The starting design was a nanobody modelled against an acylphosphatase-like domain-containing protein from Rhodobacterales, with its CDR2, CDR3 and several framework residues lying across the target's strands and C-terminal tail. Every structure here was computed, and every verdict on binding comes from a prediction about the interface, not a measurement.

Target, possibly one domain of the protein: MQMAASEATEHFRITGDVGAAGFAAWITRHARKLGLRGAVLAQDAGQIDVIASGPPDLLDALSLGCSLGPQEVWVEKIERTPATALRVNDFSSMPA

Starting nanobody: EVQLVESGGGLVQAGGSLRLSCVASGITSGILNVAWYRQPPGNERDWVATIFGGFIVFADSVKGRFTVSRDNAKNTLYLQMNSLEPEDTATYYCWDLSKRIWGQGTLVTVSS

Backbone model:
């Protein structure tokens, strides 16, 4: 029964060689294009954490986009887990 | 006009604890979503921890030693820092992920 809101919230733990400074901004741009809400929460050399809310098909699209990424990164794995619903209206960016 | 104000910094001996606060002034709506950063003297700014909605993540270097909590009634976030080491010496800043603004910073000095 899916007669209420068809939104989900998921945490993406993206691991690999993913510390390139532009990758967080790249993720943010793609999430915004898809109309998703959320944020890039953290980035270091081996891991990026993202939380995103929206229709499940668009979350799938974001996950696929991240796995293909820009040339300067190598995504080894994306783990997706359900997360608590968000009360935000846009997709936040990390500080430049 | 929204501002973030950090406080709670100071001088502490290695092994000690401090609790930092990040207070948002002028915020009238929503949950405060914040990332804590720190800038060691003469170095680049490093990410420390993020609280966003009900989700909390920490940098590996502070995991198990630092905790974050939120008091929405006071528009305040706390960074509890335990087992402090000299390498934790830095100016600590909070960043509002939604409004994309920095606080002024609070200095933490950990002496050996």
């Amino acid at each position: 029964m899916q007669m209420a809101a068809s939104e989900a919230t998921e945490h993406f733990r993206i691991t690999g060689d993913v510390g390139a400074a532009g990758f967080a901004a790249w993720i943010t741009r793609h999430a915004r294009k898809l109309g998703l809400r959320g944020a890039v929460l953290a980035q270091d050399a081996g891991q990026i954490d993202v939380i995103a809310s929206g229709p499940p098909d668009l979350l799938d699209a974001l996950s696929l986009g991240c796995s293909l990424g820009p040339q300067e990164v190598w995504v080894e794995k994306i783990e997706r887990t359900p997360a608590t619903a968000l009360r935000v209206n846009d997709f936040s960016s990390m500080p430049a | 006009e929204v501002q973030l104000v950090e406080s709670g910094g100071g001088l502490v001996q290695a092994g000690g604890s401090l609790r930092l606060s990040c207070v948002a002034s002028g915020i009238t709506s929503g949950i405060l979503n914040v990332a804590w950063y720190r800038q060691p003297p003469g170095n680049e700014r490093d990410w420390v921890a993020t609280i966003f909605g009900g989700f909390i993540v920490f940098a590996d270097s502070v995991k198990g030693r630092f905790t974050v909590s939120r008091d929405n009634a006071k528009n305040t976030l706390y960074l509890q820092m335990n087992s402090l080491e000299p390498e934790d010496t830095a100016t600590y800043y909070c960043w509002d992920l939604s409004k994309r603004i920095w606080g002024q910073g609070t200095l933490v000095t950990v002496s050996s």

Numbering runs sequentially along each chain, with no antibody scheme. In CDR2, the binder's T50, F52, F55 and V57 gathered around target L41, with T50 hydrogen bonding to its backbone. Framework W47 rested on target A42. The binder's Y37, W95 and W102 surrounded P95 in the target's tail, and the backbone of its L97 bonded to target S92. Each candidate was built on the best design so far, the baseline, and compared with it.

The first mutation, W95Q in CDR3, likely disfavored complex formation, and strongly. The tryptophan had lain against target M94 and P95, and with glutamine there was no reliable pose to inspect. A flexible polar side chain is probably a poor substitute for a broad ring beside these nonpolar residues.

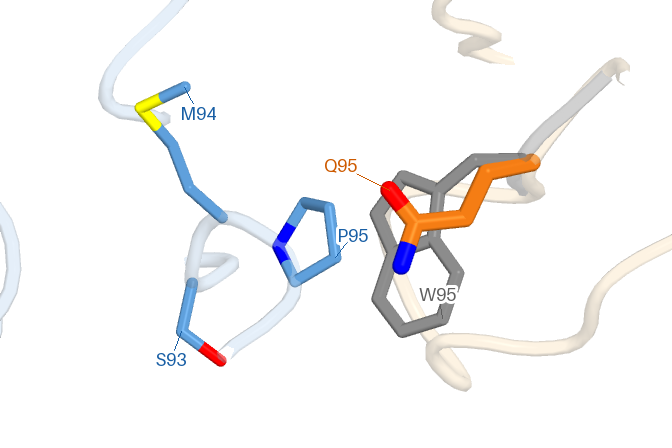
W95Q laid onto the earlier design's pose near target S93, M94 and P95, with the old side chain gray, the new one orange and the target's residues blue. In every panel, a dashed line is a polar contact in that particular model; the description keeps to bonds found in a majority of the models.

Against the baseline, V57P in CDR2 was predicted to be worse. Proline touched target L41 just as valine had, and binder L97 gained contact with target S92, so the contacts do not explain the decline.

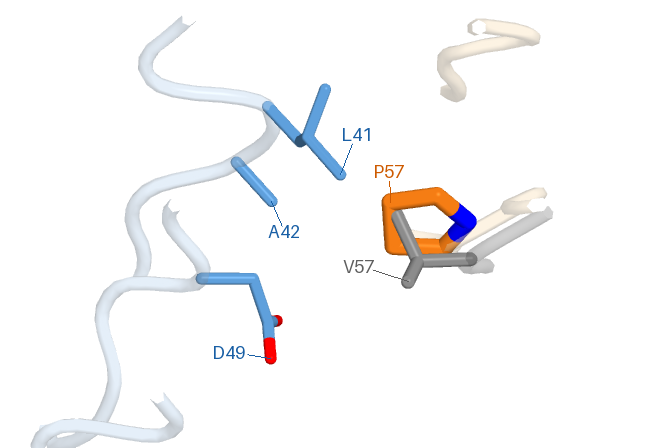
V57P beside target L41, A42 and D49.

Introducing V57S raised the binder's predicted affinity. The residue traded its contact with target L41 for a hydrogen bond to Q47, and the pose shifted. Binder W47 and D60 engaged target D44, and L97 reached L86, while F52 left G38, A39 and V88. A small hydroxyl may suit this polar edge of the site, though the repositioning could also have contributed. S57 joined the baseline.

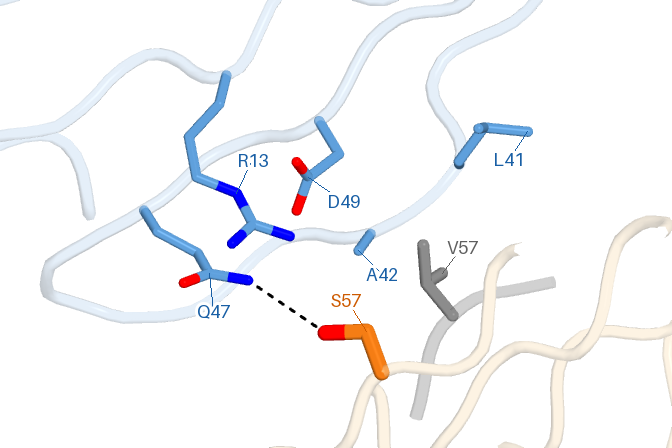
V57S with target R13, L41, A42, Q47 and D49.

G30S, in CDR1, likely left complex formation unaffected. Neither glycine nor serine made lasting contact with the target, and the baseline kept its glycine.

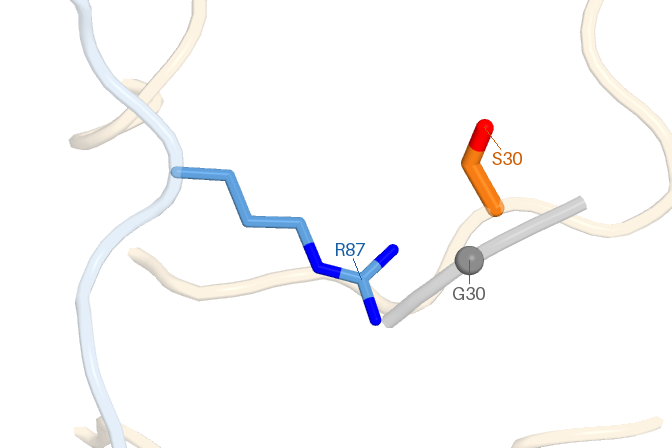
G30S and target R87.

The next candidate combined G53D and F58Y in CDR2 with L97W in CDR3, and was predicted to outperform the baseline. D53 hydrogen bonded to the side chain and backbone of target T84, where glycine had made no steady contact. Position 58 stayed off the target with either ring. W97 kept leucine's contacts with target L41 and L86 and extended to A39, V40, M94 and P95, spanning strand and tail.

Elsewhere, binder F55 met target T81, and S57 and the I56 backbone bonded to R13, while W47 left D44 and R100 left S92. The larger ring and the new polar bonds are both plausible sources of the gain, but none of the mutations was tested alone. All three were carried forward.

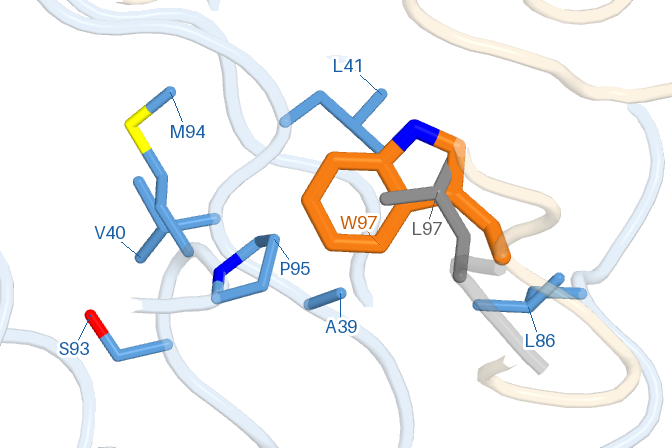
L97W among target A39, V40, L41, L86, M94 and P95.

Putting S98F into CDR3 sharply lowered predicted affinity. Serine had only grazed target L86 and V88, whereas phenylalanine leaned on R87. Binder W47 regained target D44, but CDR2 lost its contact with T81 and its bonds to R13. Accommodating the ring may have pulled the binder away from better interactions on the other side.

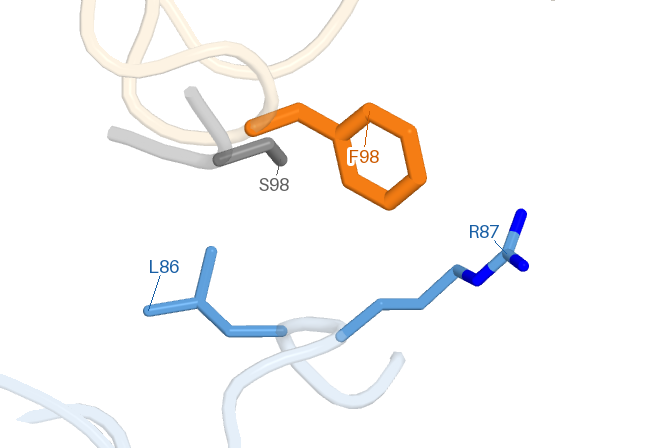
S98F next to target L86 and R87.

F52L, in CDR2, likely disfavored complex formation by a wide margin. Leucine retained target L41 and I51 but no longer reached L86. Binder D53 also lost its bond to the T84 backbone, F55 left T81, and I56 lost its bond to R13. The aromatic ring seemed to be needed both to fill this hydrophobic patch and to keep its neighbours in place.

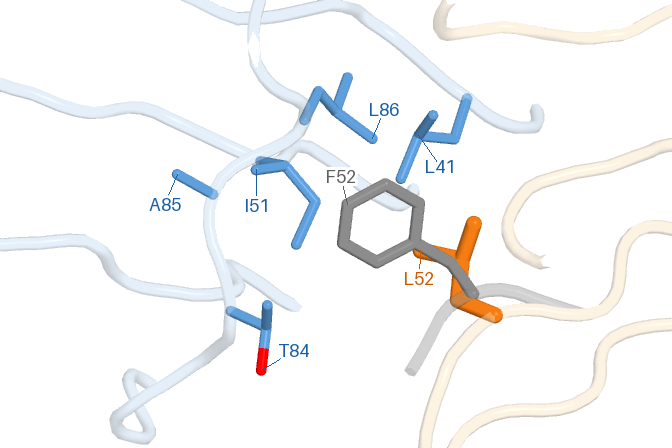
F52L with target L41, I51, T84, A85 and L86.

At the same position, F52Y came out ahead of the baseline in the prediction. Tyrosine preserved the packing against target L41, I51 and L86 and added hydrogen bonds to the backbone of T84 and L86. A hydroxyl in an interface generally needs partners to make up for the water it sheds, and this loop appeared to supply them. Y52 was adopted.

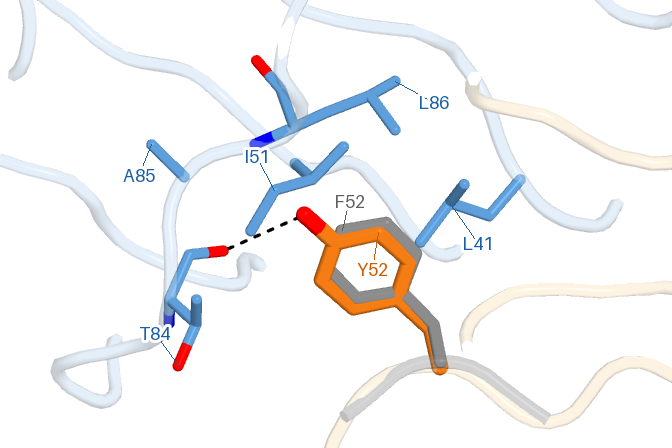
F52Y with target L41, I51, T84, A85 and L86.

Introducing D53L, W97F and S98W together greatly reduced predicted affinity. No dependable pose emerged, so the new contacts are unknown. The mutations removed the side chain that bonded to target T84, shrank the ring spanning strand and tail, and put bulk where phenylalanine had already fared badly. Any of these could have contributed, and the baseline was unchanged.

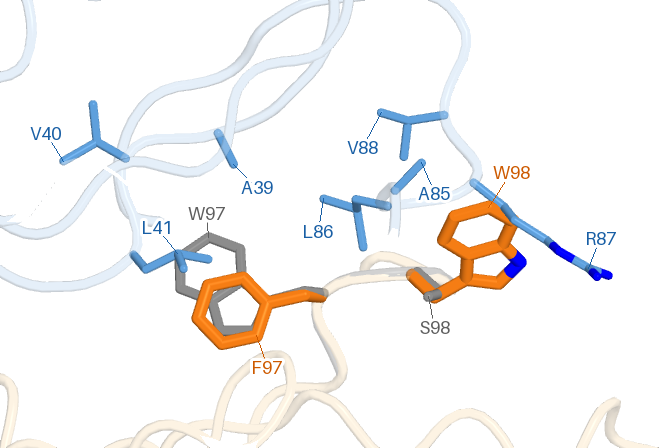
W97F and S98W laid onto the earlier design's pose, near target A39, V40, L41, L86, R87 and V88.

W95I likely weighed heavily against complex formation. Tryptophan had rested on target P95, but isoleucine only brushed M94. Binder Y37 lost P95 too, and W47 moved from M94 toward D44 and Q47. Together with the glutamine result, this suggested that the position needs the size and flat face of tryptophan, and that being hydrophobic is not enough.

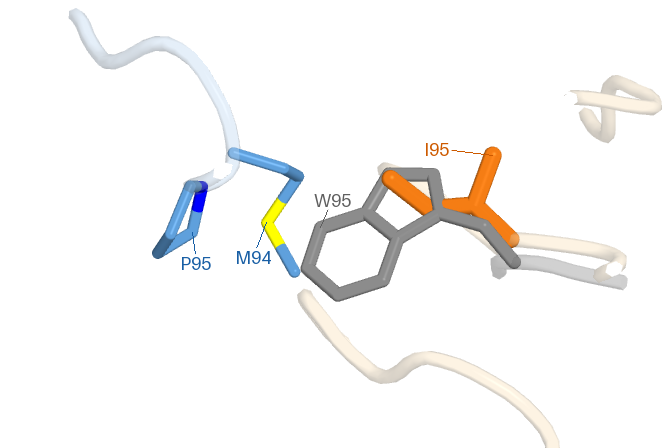
W95I beside target M94 and P95.

A candidate carrying F55I, S98D and R100K was predicted to be far worse than the baseline. I55 kept target H11 but lost T81. D98 replaced serine's glancing contacts by packing against target R87 and bonding to its backbone. K100 preserved arginine's salt bridge to target D90 but not its contact with V88. The lost packing may have outweighed the new bond, though the three effects cannot be separated.

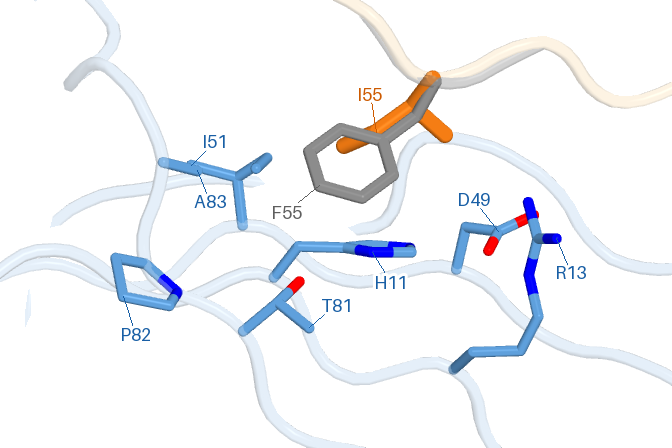
F55I with target H11, R13, D49, I51 and T81.

Introducing F55D alone cut predicted affinity steeply. Phenylalanine had covered target H11 and T81, and the aspartate variant could not be placed with confidence. A short, charged side chain offers little packing surface and is costly to bury, which may explain the result.

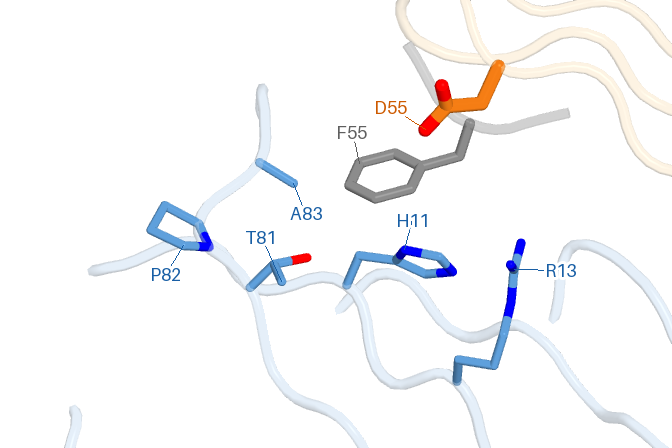
F55D near target H11, R13, T81, P82 and A83.

Together, Y52F, W97F and R100S likely disfavored complex formation to a large degree. F52 kept its hydrophobic contacts but gave up the bonds to the backbone of target T84 and L86. F97 held A39, L41 and L86 and made a backbone bond to S92, but lost V40, M94 and P95. S100 lost V88 and the D90 salt bridge, merely skimming S92 and S93. Phenylalanine at 52 had already proved less favorable than tyrosine in the predictions, but the shares of the other two mutations remain unclear.

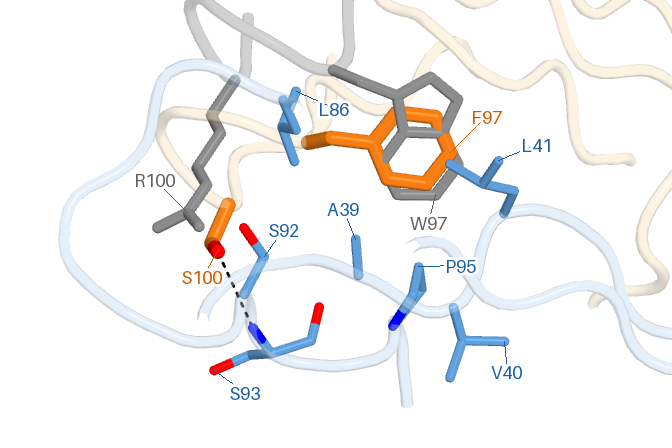
W97F and R100S with target A39, V40, L41, L86, S92, S93 and P95.

I56V, in CDR2, was computed to be about equal to the baseline. Isoleucine had been in marginal contact with target R13, and valine bonded to it through the backbone, which requires no particular side chain. The baseline kept I56.

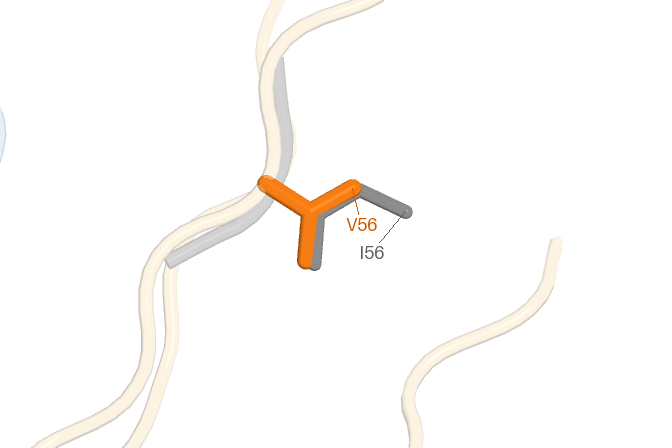
I56V, with no target residue close enough to be drawn.

Placing S57G in the binder markedly lowered its predicted affinity. By this stage serine was hydrogen bonding to target R13 and D49, and glycine made no persistent contact. Binder F55 slid from target T81 toward D49, W47 lost M94, and R100 bonded to S92 while nearing the like-charged R32. Since serine also surpassed valine, which in turn surpassed proline, its advantage probably came from the hydroxyl more than from small size.

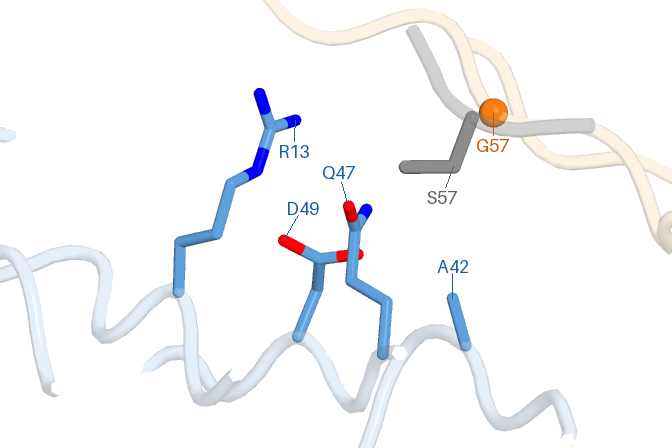
S57G with target R13, A42, Q47 and D49.

A59P, in CDR2, likely made no real difference to complex formation. Both residues only skirted target D44, and the loss of packing between binder D60 and D44 carried no evident cost. Alanine stayed.

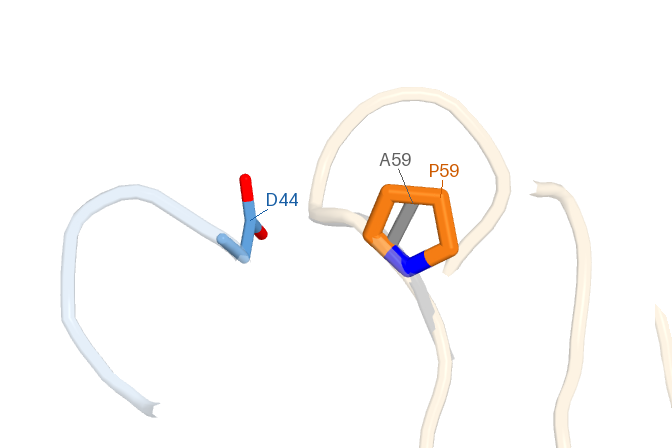
A59P near target D44.

Relative to the baseline, R100N in CDR3 was predicted to be worse. Arginine had lain along target V88 and formed a salt bridge with D90, while asparagine made no stable contact. Shorter and uncharged, it presumably lacked both the reach and the attraction to do the same job.

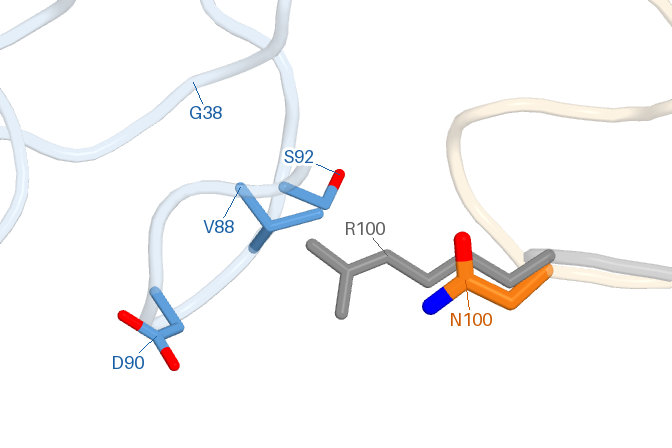
R100N with target G38, V88, D90 and S92.

Introducing T50V into CDR2 lowered predicted affinity. Valine is nearly the same shape as threonine and packed on target L41, but it could not keep the hydrogen bond to that residue's backbone. Binder W47 shifted from target M94 to a bond with the Q43 backbone and contact with D44, and F55 lost T81. The threonine hydroxyl probably helped fix the binder's position along the strand.

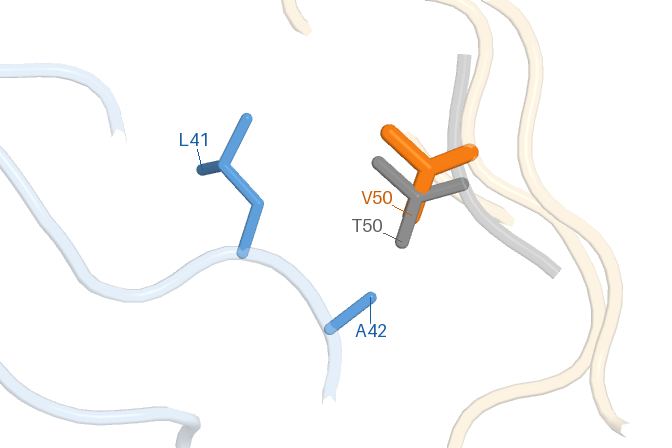
T50V beside target L41 and A42.

The best design overall was the F52Y candidate, which also carried G53D, V57S, F58Y and L97W. It was predicted to bind far better than the starting nanobody, with a confidently modelled interface.

Final nanobody: EVQLVESGGGLVQAGGSLRLSCVASGITSGILNVAWYRQPPGNERDWVATIYDGFISYADSVKGRFTVSRDNAKNTLYLQMNSLEPEDTATYYCWDWSKRIWGQGTLVTVSS

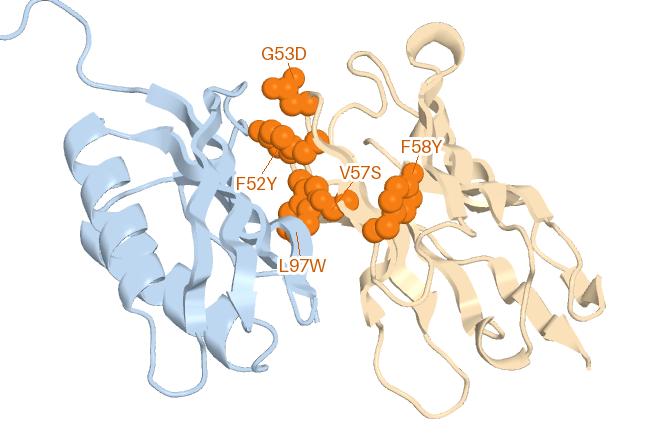
The whole final complex, with the target pale blue, the binder pale orange and the side chains that differ from the start as orange spheres.

For this target, the predictions favor aromatic side chains over the nonpolar surface of the strands and tail. On the binder, that means tyrosine at 52 to cover target L41, I51 and L86 while bonding to the loop backbone, phenylalanine at 55 against H11 and T81, and tryptophan at 95 against P95, supported by Y37 and W102. Tryptophan at 97 links the target's strand and tail, although its benefit was only seen alongside other mutations.

Around that core, they favor polar groups with specific partners: the binder's T50 for the backbone of target L41, S57 for R13 and D49, and a long, positive R100 for D90. Binder D53 pairs with target T84, though it too was never tested alone. The changes to avoid are shrinking the aromatic residues, removing the hydroxyls at 50, 52 and 57, and putting a bulky ring at 98, even when it gains a contact. The conservative swap at 56 and the changes tried at 30 and 59 left predicted binding about where it was.